Researcher: A helical tyrosine sits amid the site on our target, a DUF4649 domain-containing protein from Lactobacillales. The binder is a nanobody.

The target sequence is: MLEIHYSIGDSNEQVKTYEKASDFVAAQYKEVPDLQDNYRVIKALIDGKEVQLEESSIGGLFTYLNTK

The starting nanobody is: EVQLVESGGGLVQPGGSLTLSCAASGFVFDIPIEAWYRQAPGKKRELVAGIEGYGMRFYMDSVKGRFTISRDNAKNSVYLQMNSLRAEDTAVYYCAAGYSVNSRSFDYWGQGTLVTVSS

How do they meet?

Modeller: That tyrosine, Tyr29, is surrounded by the binder's Leu47, Glu52, Phe58, Arg104 and Phe106. Numbering is sequential along each chain, with no antibody scheme. All structures and outcomes here are computed predictions of binding, not measurements.

Researcher: With the start as our working design, what does Met56→Trp in CDR2 do?

Modeller: It ranks worse. Methionine lies against the target's Ser22 and Val25, where a rigid indole may be too bulky, though tryptophan has no reliable placement.

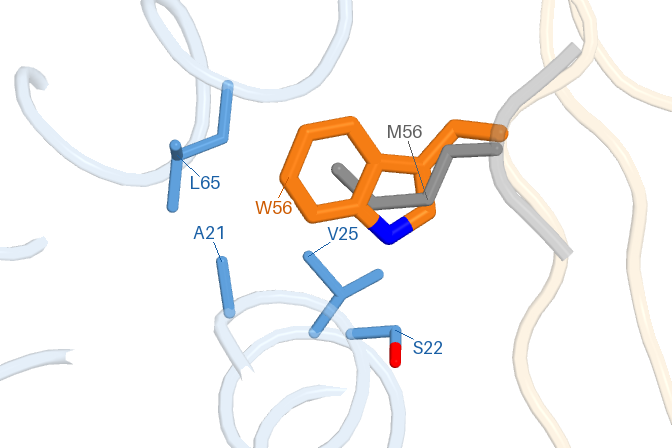
Met56→Trp, with the old side chain gray, the new one orange, and target Ala21, Ser22, Val25 and Leu65 blue. Dashes in these pictures mark polar contacts in a single prediction; the description keeps to bonds found in a majority of the models.

Researcher: And Tyr54→His with Phe58→Met, both in CDR2?

Modeller: The calculation disfavors the pair. Tyr54 rests on target Thr67 and Lys68, while Phe58 covers target Ser22, Val25, Ala26 and Tyr29. Losing that ring may matter, but the new pose is uncertain and the two effects can't be separated.

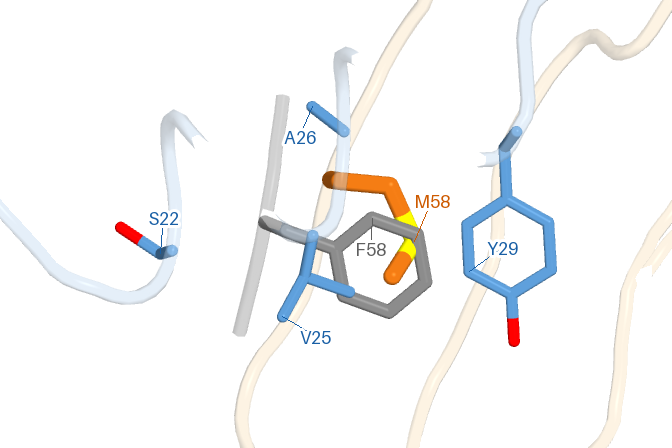
Phe58→Met beside target Ser22, Val25, Ala26 and Tyr29.

Researcher: What about Tyr54→Gly alone?

Modeller: It ranks about the same, so the start stays. The candidate's geometry is uncertain, but the ring's contacts with target Thr67 and Lys68 appear dispensable.

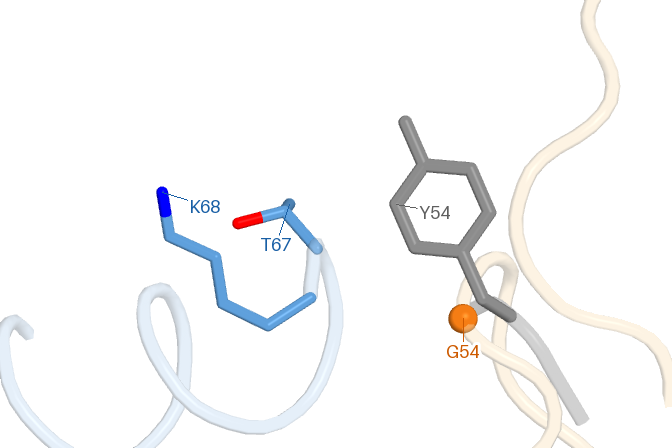
Tyr54→Gly with target Thr67 and Lys68.

Researcher: Gly53→Asn in CDR2, with Arg104→Phe in CDR3?

Modeller: Together they are expected to hurt. Gly53 only grazes target Asn66. Arg104, however, forms a salt bridge with the target's Asp37, hydrogen-bonds to its Gln28 backbone, and lies against its Gln28, Tyr29 and Phe62. No dependable pose emerges, but phenylalanine can supply neither polar interaction.

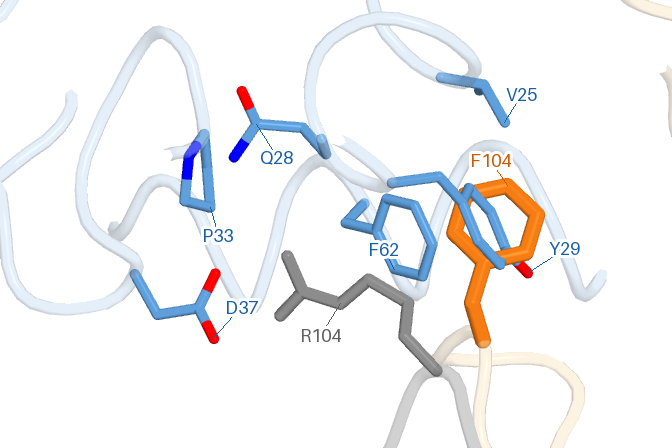
Arg104→Phe laid onto the earlier pose, near target Gln28, Tyr29, Asp37 and Phe62.

Researcher: How do Gly53→Glu and Phe58→Leu fare?

Modeller: They rank worse. Glutamate adds bulk and charge near target Asn66, and leucine may cover the helix around target Val25 less well than a ring. Either could be responsible, and neither is placed reliably.

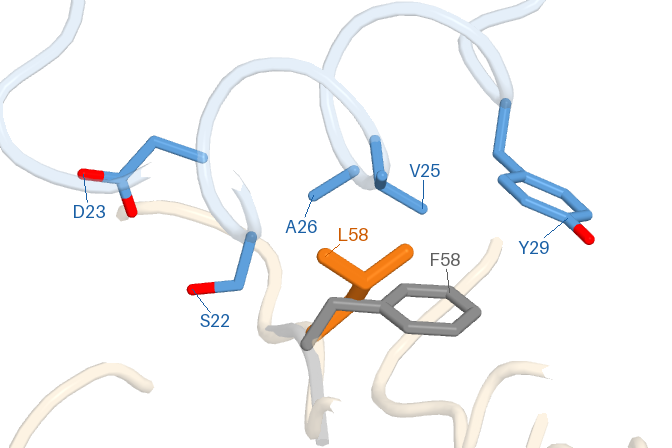
Phe58→Leu overlaid on the earlier pose, with target Ser22, Val25, Ala26 and Tyr29.

Researcher: And Asn102→Arg in CDR3?

Modeller: This ranks better and becomes the working design. A hydrogen bond to target Thr63 gives way to a salt bridge with target Glu55 and packing against target Gly59. The long, positive side chain seems to reach an acid that asparagine leaves unpaired.

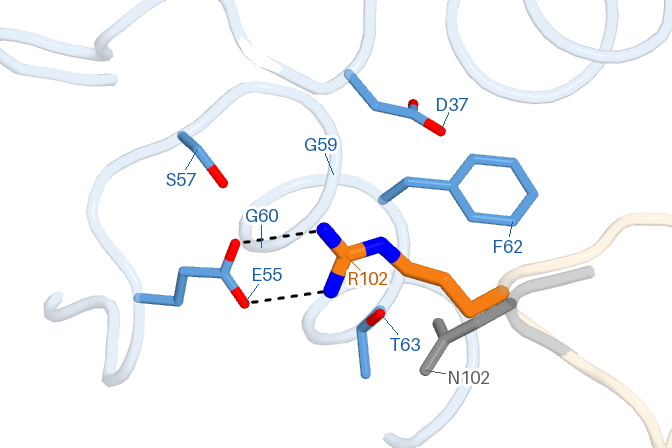
Asn102→Arg with target Glu55, Gly59 and Thr63.

Researcher: What does Arg102→Ser do from there?

Modeller: It is disfavored, so arginine stays. Serine's placement is unclear, but a short, neutral residue cannot keep the salt bridge to target Glu55.

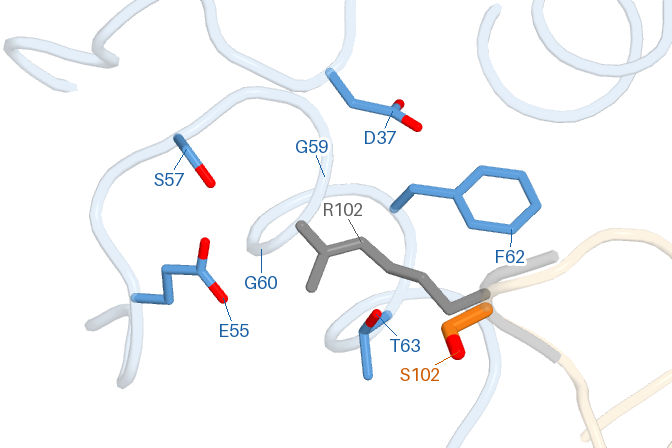
Arg102→Ser near target Glu55, Gly59 and Thr63.

Researcher: Tyr54→Glu together with Arg104→Leu?

Modeller: That candidate ranks far worse, with no trustworthy pose. Leucine cannot pair with target Asp37, and glutamate puts a charge where the ring meets target Thr67 and Lys68. The lost salt bridge is a plausible cause, though not an isolated one.

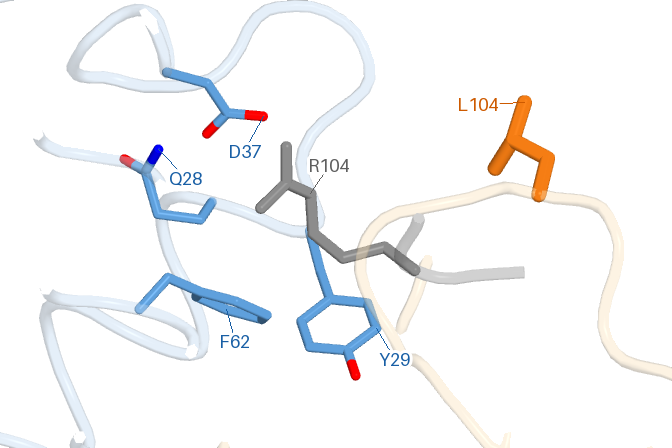
Arg104→Leu laid onto the earlier pose, among target Gln28, Tyr29, Asp37 and Phe62.

Researcher: What of Glu52→Asp in CDR2?

Modeller: The calculation favors it, and it is carried forward. Glutamate presses against target Asn66, whereas aspartate only brushes that residue and neighbouring Leu65. A shorter side chain may fit more easily, but the contacts alone don't explain the gain.

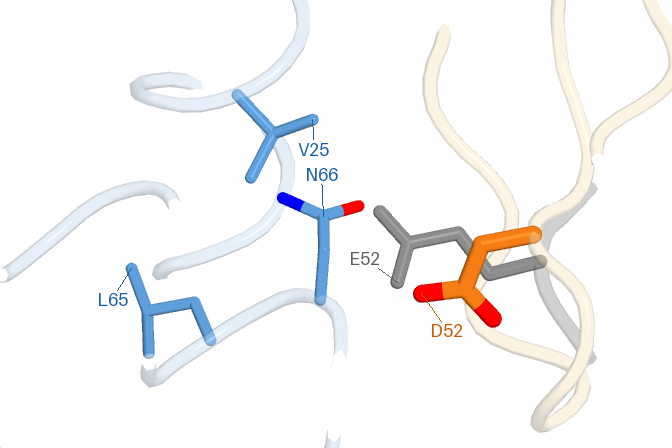
Glu52→Asp with target Val25, Leu65 and Asn66.

Researcher: Ile33→Tyr in CDR1, plus Tyr54→Val?

Modeller: These are expected to hurt badly. Ile33 scarcely reaches target Tyr29, and Tyr54 now lies along target Asn66, Thr67 and Lys68. A ring at 33 might crowd the interface, or branched valine might strain CDR2, but the candidate's structure is too uncertain to tell.

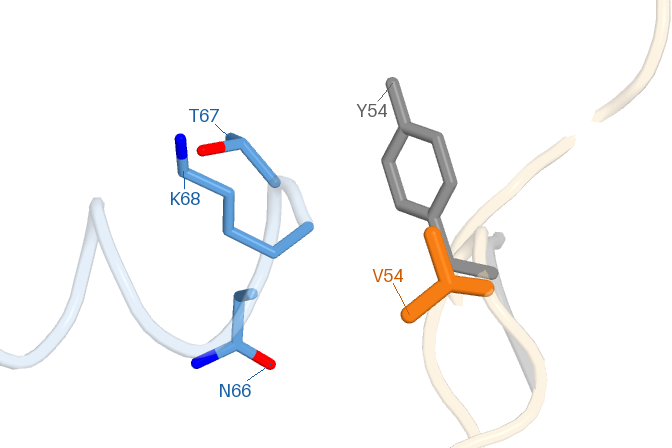
Tyr54→Val overlaid on the earlier pose, beside target Asn66, Thr67 and Lys68.

Researcher: How about Asp52→Asn with Met56→Leu?

Modeller: The ranking hardly moves, and neither is kept. Asparagine gains a hydrogen bond to the target's Leu65 backbone. Leucine keeps methionine's contact with target Ser22 but loses those with Val25 and Leu65, so a gain and a loss may cancel.

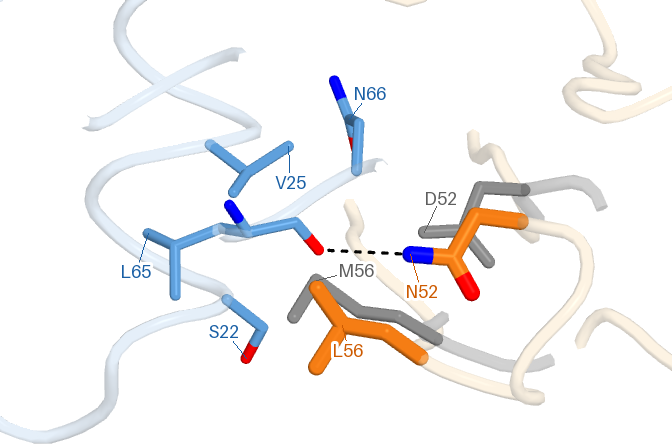
Met56→Leu and Asp52→Asn with target Ser22, Val25, Leu65 and Asn66.

Researcher: And Asp52→Thr with Arg104→Lys?

Modeller: The pair ranks better, and both join the working design. Threonine just grazes target Asn66. Lysine gives up the backbone hydrogen bond but keeps the salt bridge to target Asp37 and the packing on target Gln28, Tyr29 and Phe62. Among other shifts, binder Tyr54 gains a hydrogen bond to the target's Leu65 backbone. Neither mutation can take sole credit.

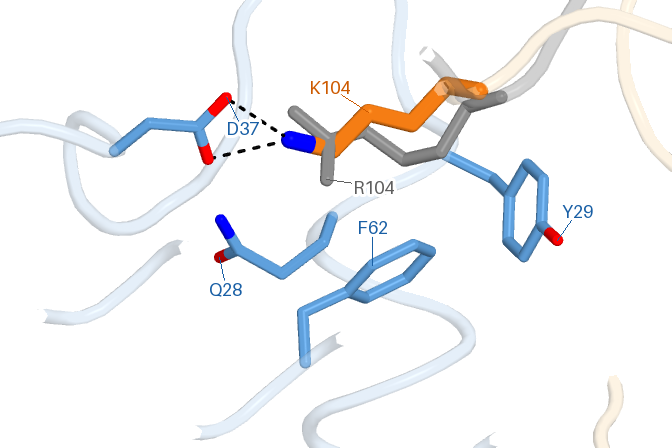
Arg104→Lys among target Gln28, Tyr29, Asp37 and Phe62.

Researcher: Tyr59→Ala in CDR2 and Phe106→Ile in CDR3?

Modeller: They are strongly disfavored, and the pose is unresolved. Tyr59 has little contact with target Ala26, though it may support the nanobody's own fold. Phe106 leans on target Tyr29, an aromatic pairing that isoleucine cannot reproduce. Either loss could matter.

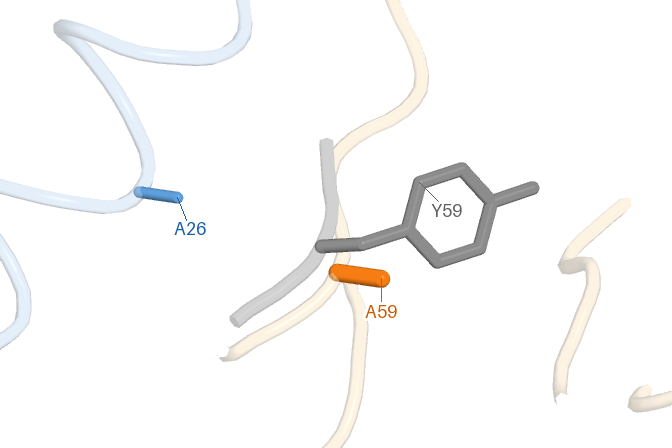
Tyr59→Ala near target Ala26.

Researcher: What happens with Val101→His and Lys104→Thr, both in CDR3?

Modeller: That ranks worse. Valine sits against target Thr63, Asn66 and Thr67; histidine keeps the Thr67 contact and adds hydrogen bonds to Asn66. Threonine still meets target Tyr29 and Phe62 but loses Gln28 and the Asp37 salt bridge, which may outweigh those new bonds.

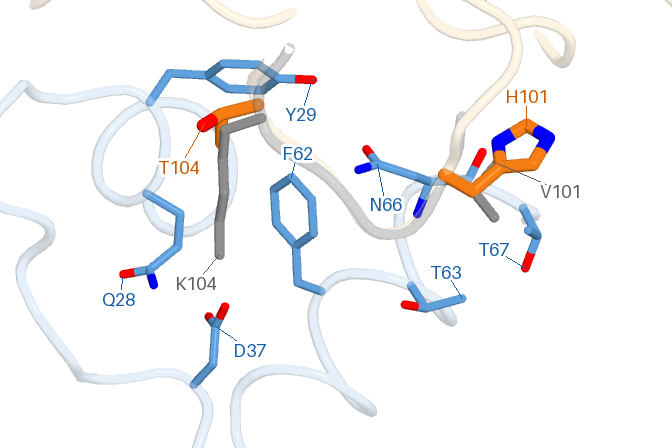
Val101→His and Lys104→Thr with target Tyr29, Asp37, Phe62, Asn66 and Thr67.

Researcher: And Val101→Asn by itself?

Modeller: It ranks far worse. Valine's packing shrinks to a faint touch on target Thr67, and binder Tyr54 loses its hold on target Leu65 and Asn66. A compact nonpolar residue here apparently helps seat CDR2 as well as CDR3.

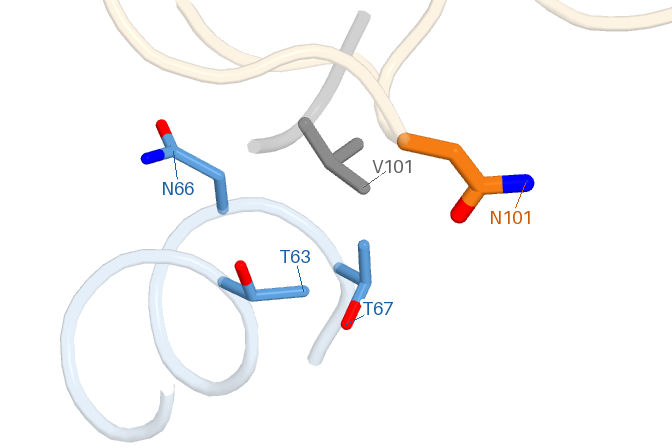
Val101→Asn beside target Thr63, Asn66 and Thr67.

Researcher: Thr52→Asn combined with Tyr54→Gly?

Modeller: This is expected to help, and both are kept. Where threonine hardly makes contact, asparagine hydrogen-bonds to the target's Asn66 and Leu65 backbone. Glycine surrenders tyrosine's packing and its bond to that backbone, but binder Gly53 gains a backbone-to-backbone bond with target Asn66, and binder Met56 reaches target Ala21 and Leu65. Each new residue appears earlier in a candidate with unchanged rank, so context seems to matter: glycine may let the loop settle around asparagine.

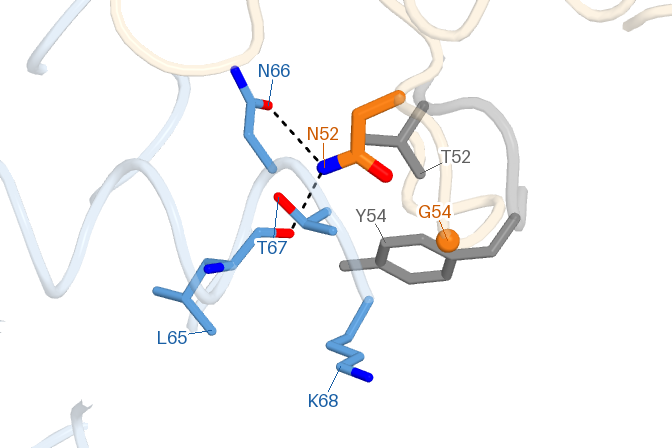
Tyr54→Gly and Thr52→Asn with target Leu65, Asn66, Thr67 and Lys68.

Researcher: What about Asn52→Tyr with Phe58→Trp?

Modeller: The calculation disfavors them heavily. Tyrosine abandons asparagine's hydrogen bonds for target Val25, Ala26 and Tyr29, the patch Phe58 otherwise covers, while tryptophan shifts toward target Asp23. In the binder's framework, Lys44 loses target Glu31 and Leu47 loses target Tyr29, suggesting that the added bulk displaces the nanobody.

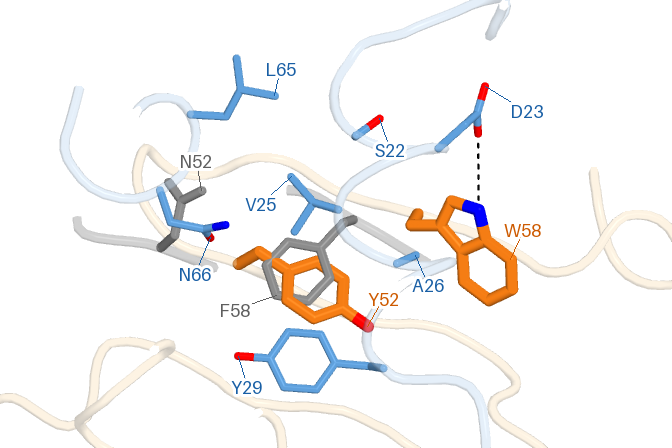
Phe58→Trp and Asn52→Tyr near target Asp23, Val25, Ala26, Tyr29 and Asn66.

Researcher: Phe58→Arg and Arg102→Lys?

Modeller: They rank far worse, and neither can be positioned with confidence. Lysine could in principle still pair with target Glu55, so I suspect the charge introduced at the largely nonpolar patch around target Val25, though nothing isolates it.

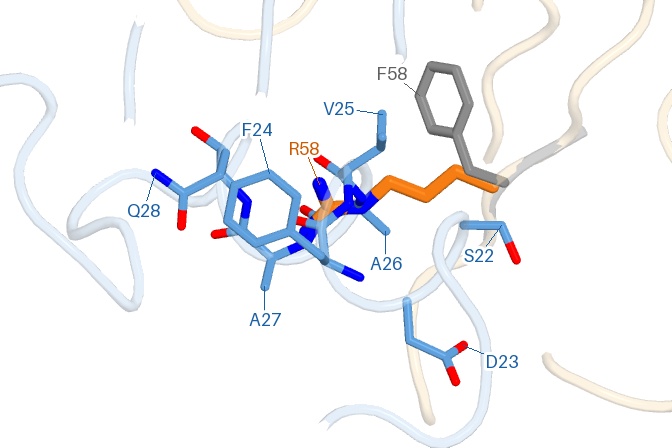
Phe58→Arg laid onto the earlier pose, by target Ser22, Asp23, Val25 and Ala26.

Researcher: And Asn52→Trp?

Modeller: It is expected to hurt greatly. The indole contacts target Val25, Phe62, Leu65 and Asn66, but asparagine's hydrogen bonds disappear, as does binder Gly53's bond to Asn66. Broader packing seems a poor substitute for that polar fit.

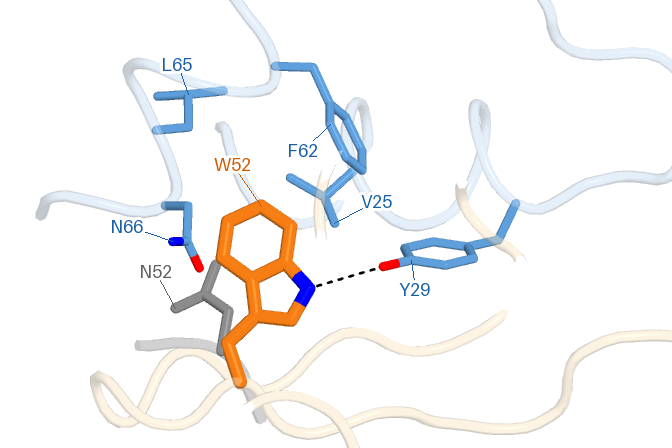
Asn52→Trp among target Val25, Tyr29, Phe62, Leu65 and Asn66.

Researcher: Which design ranks best overall?

Modeller: The one carrying Glu52→Asn, Tyr54→Gly, Asn102→Arg and Arg104→Lys. It ranks far better than the start, and its interface is confidently predicted.

Its sequence is: EVQLVESGGGLVQPGGSLTLSCAASGFVFDIPIEAWYRQAPGKKRELVAGINGGGMRFYMDSVKGRFTISRDNAKNSVYLQMNSLRAEDTAVYYCAAGYSVRSKSFDYWGQGTLVTVSS

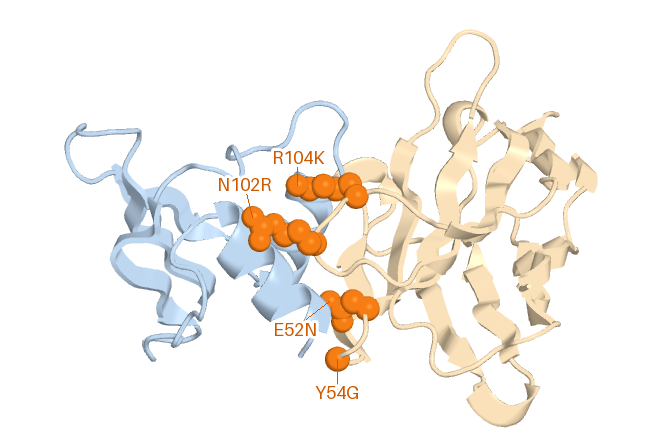
The final complex, with the target pale blue, the binder pale orange, and side chains that differ from the start as orange spheres.

Researcher: So what does this target want from a binder?

Modeller: The predictions favor long, positive side chains in CDR3: arginine at 102 for target Glu55, and lysine at 104 for target Asp37. They favor nonpolar cover on the helices, with binder Phe58 and Phe106 against target Tyr29, Met56 by target Val25, and Val101 by target Asn66. In CDR2, they favor a small polar residue at 52, best as asparagine alongside glycines at 53 and 54, bonding to target Leu65 and Asn66. Framework Lys44 and Lys64 pair with target Glu31 and Asp23, though no candidate tests them.

They argue against large rings at 52 or 56, asparagine at 101, and removing the charge at 102. Neutral residues at 104 and replacements for Phe58 or Phe106 also look best avoided, although that evidence comes only from paired mutations.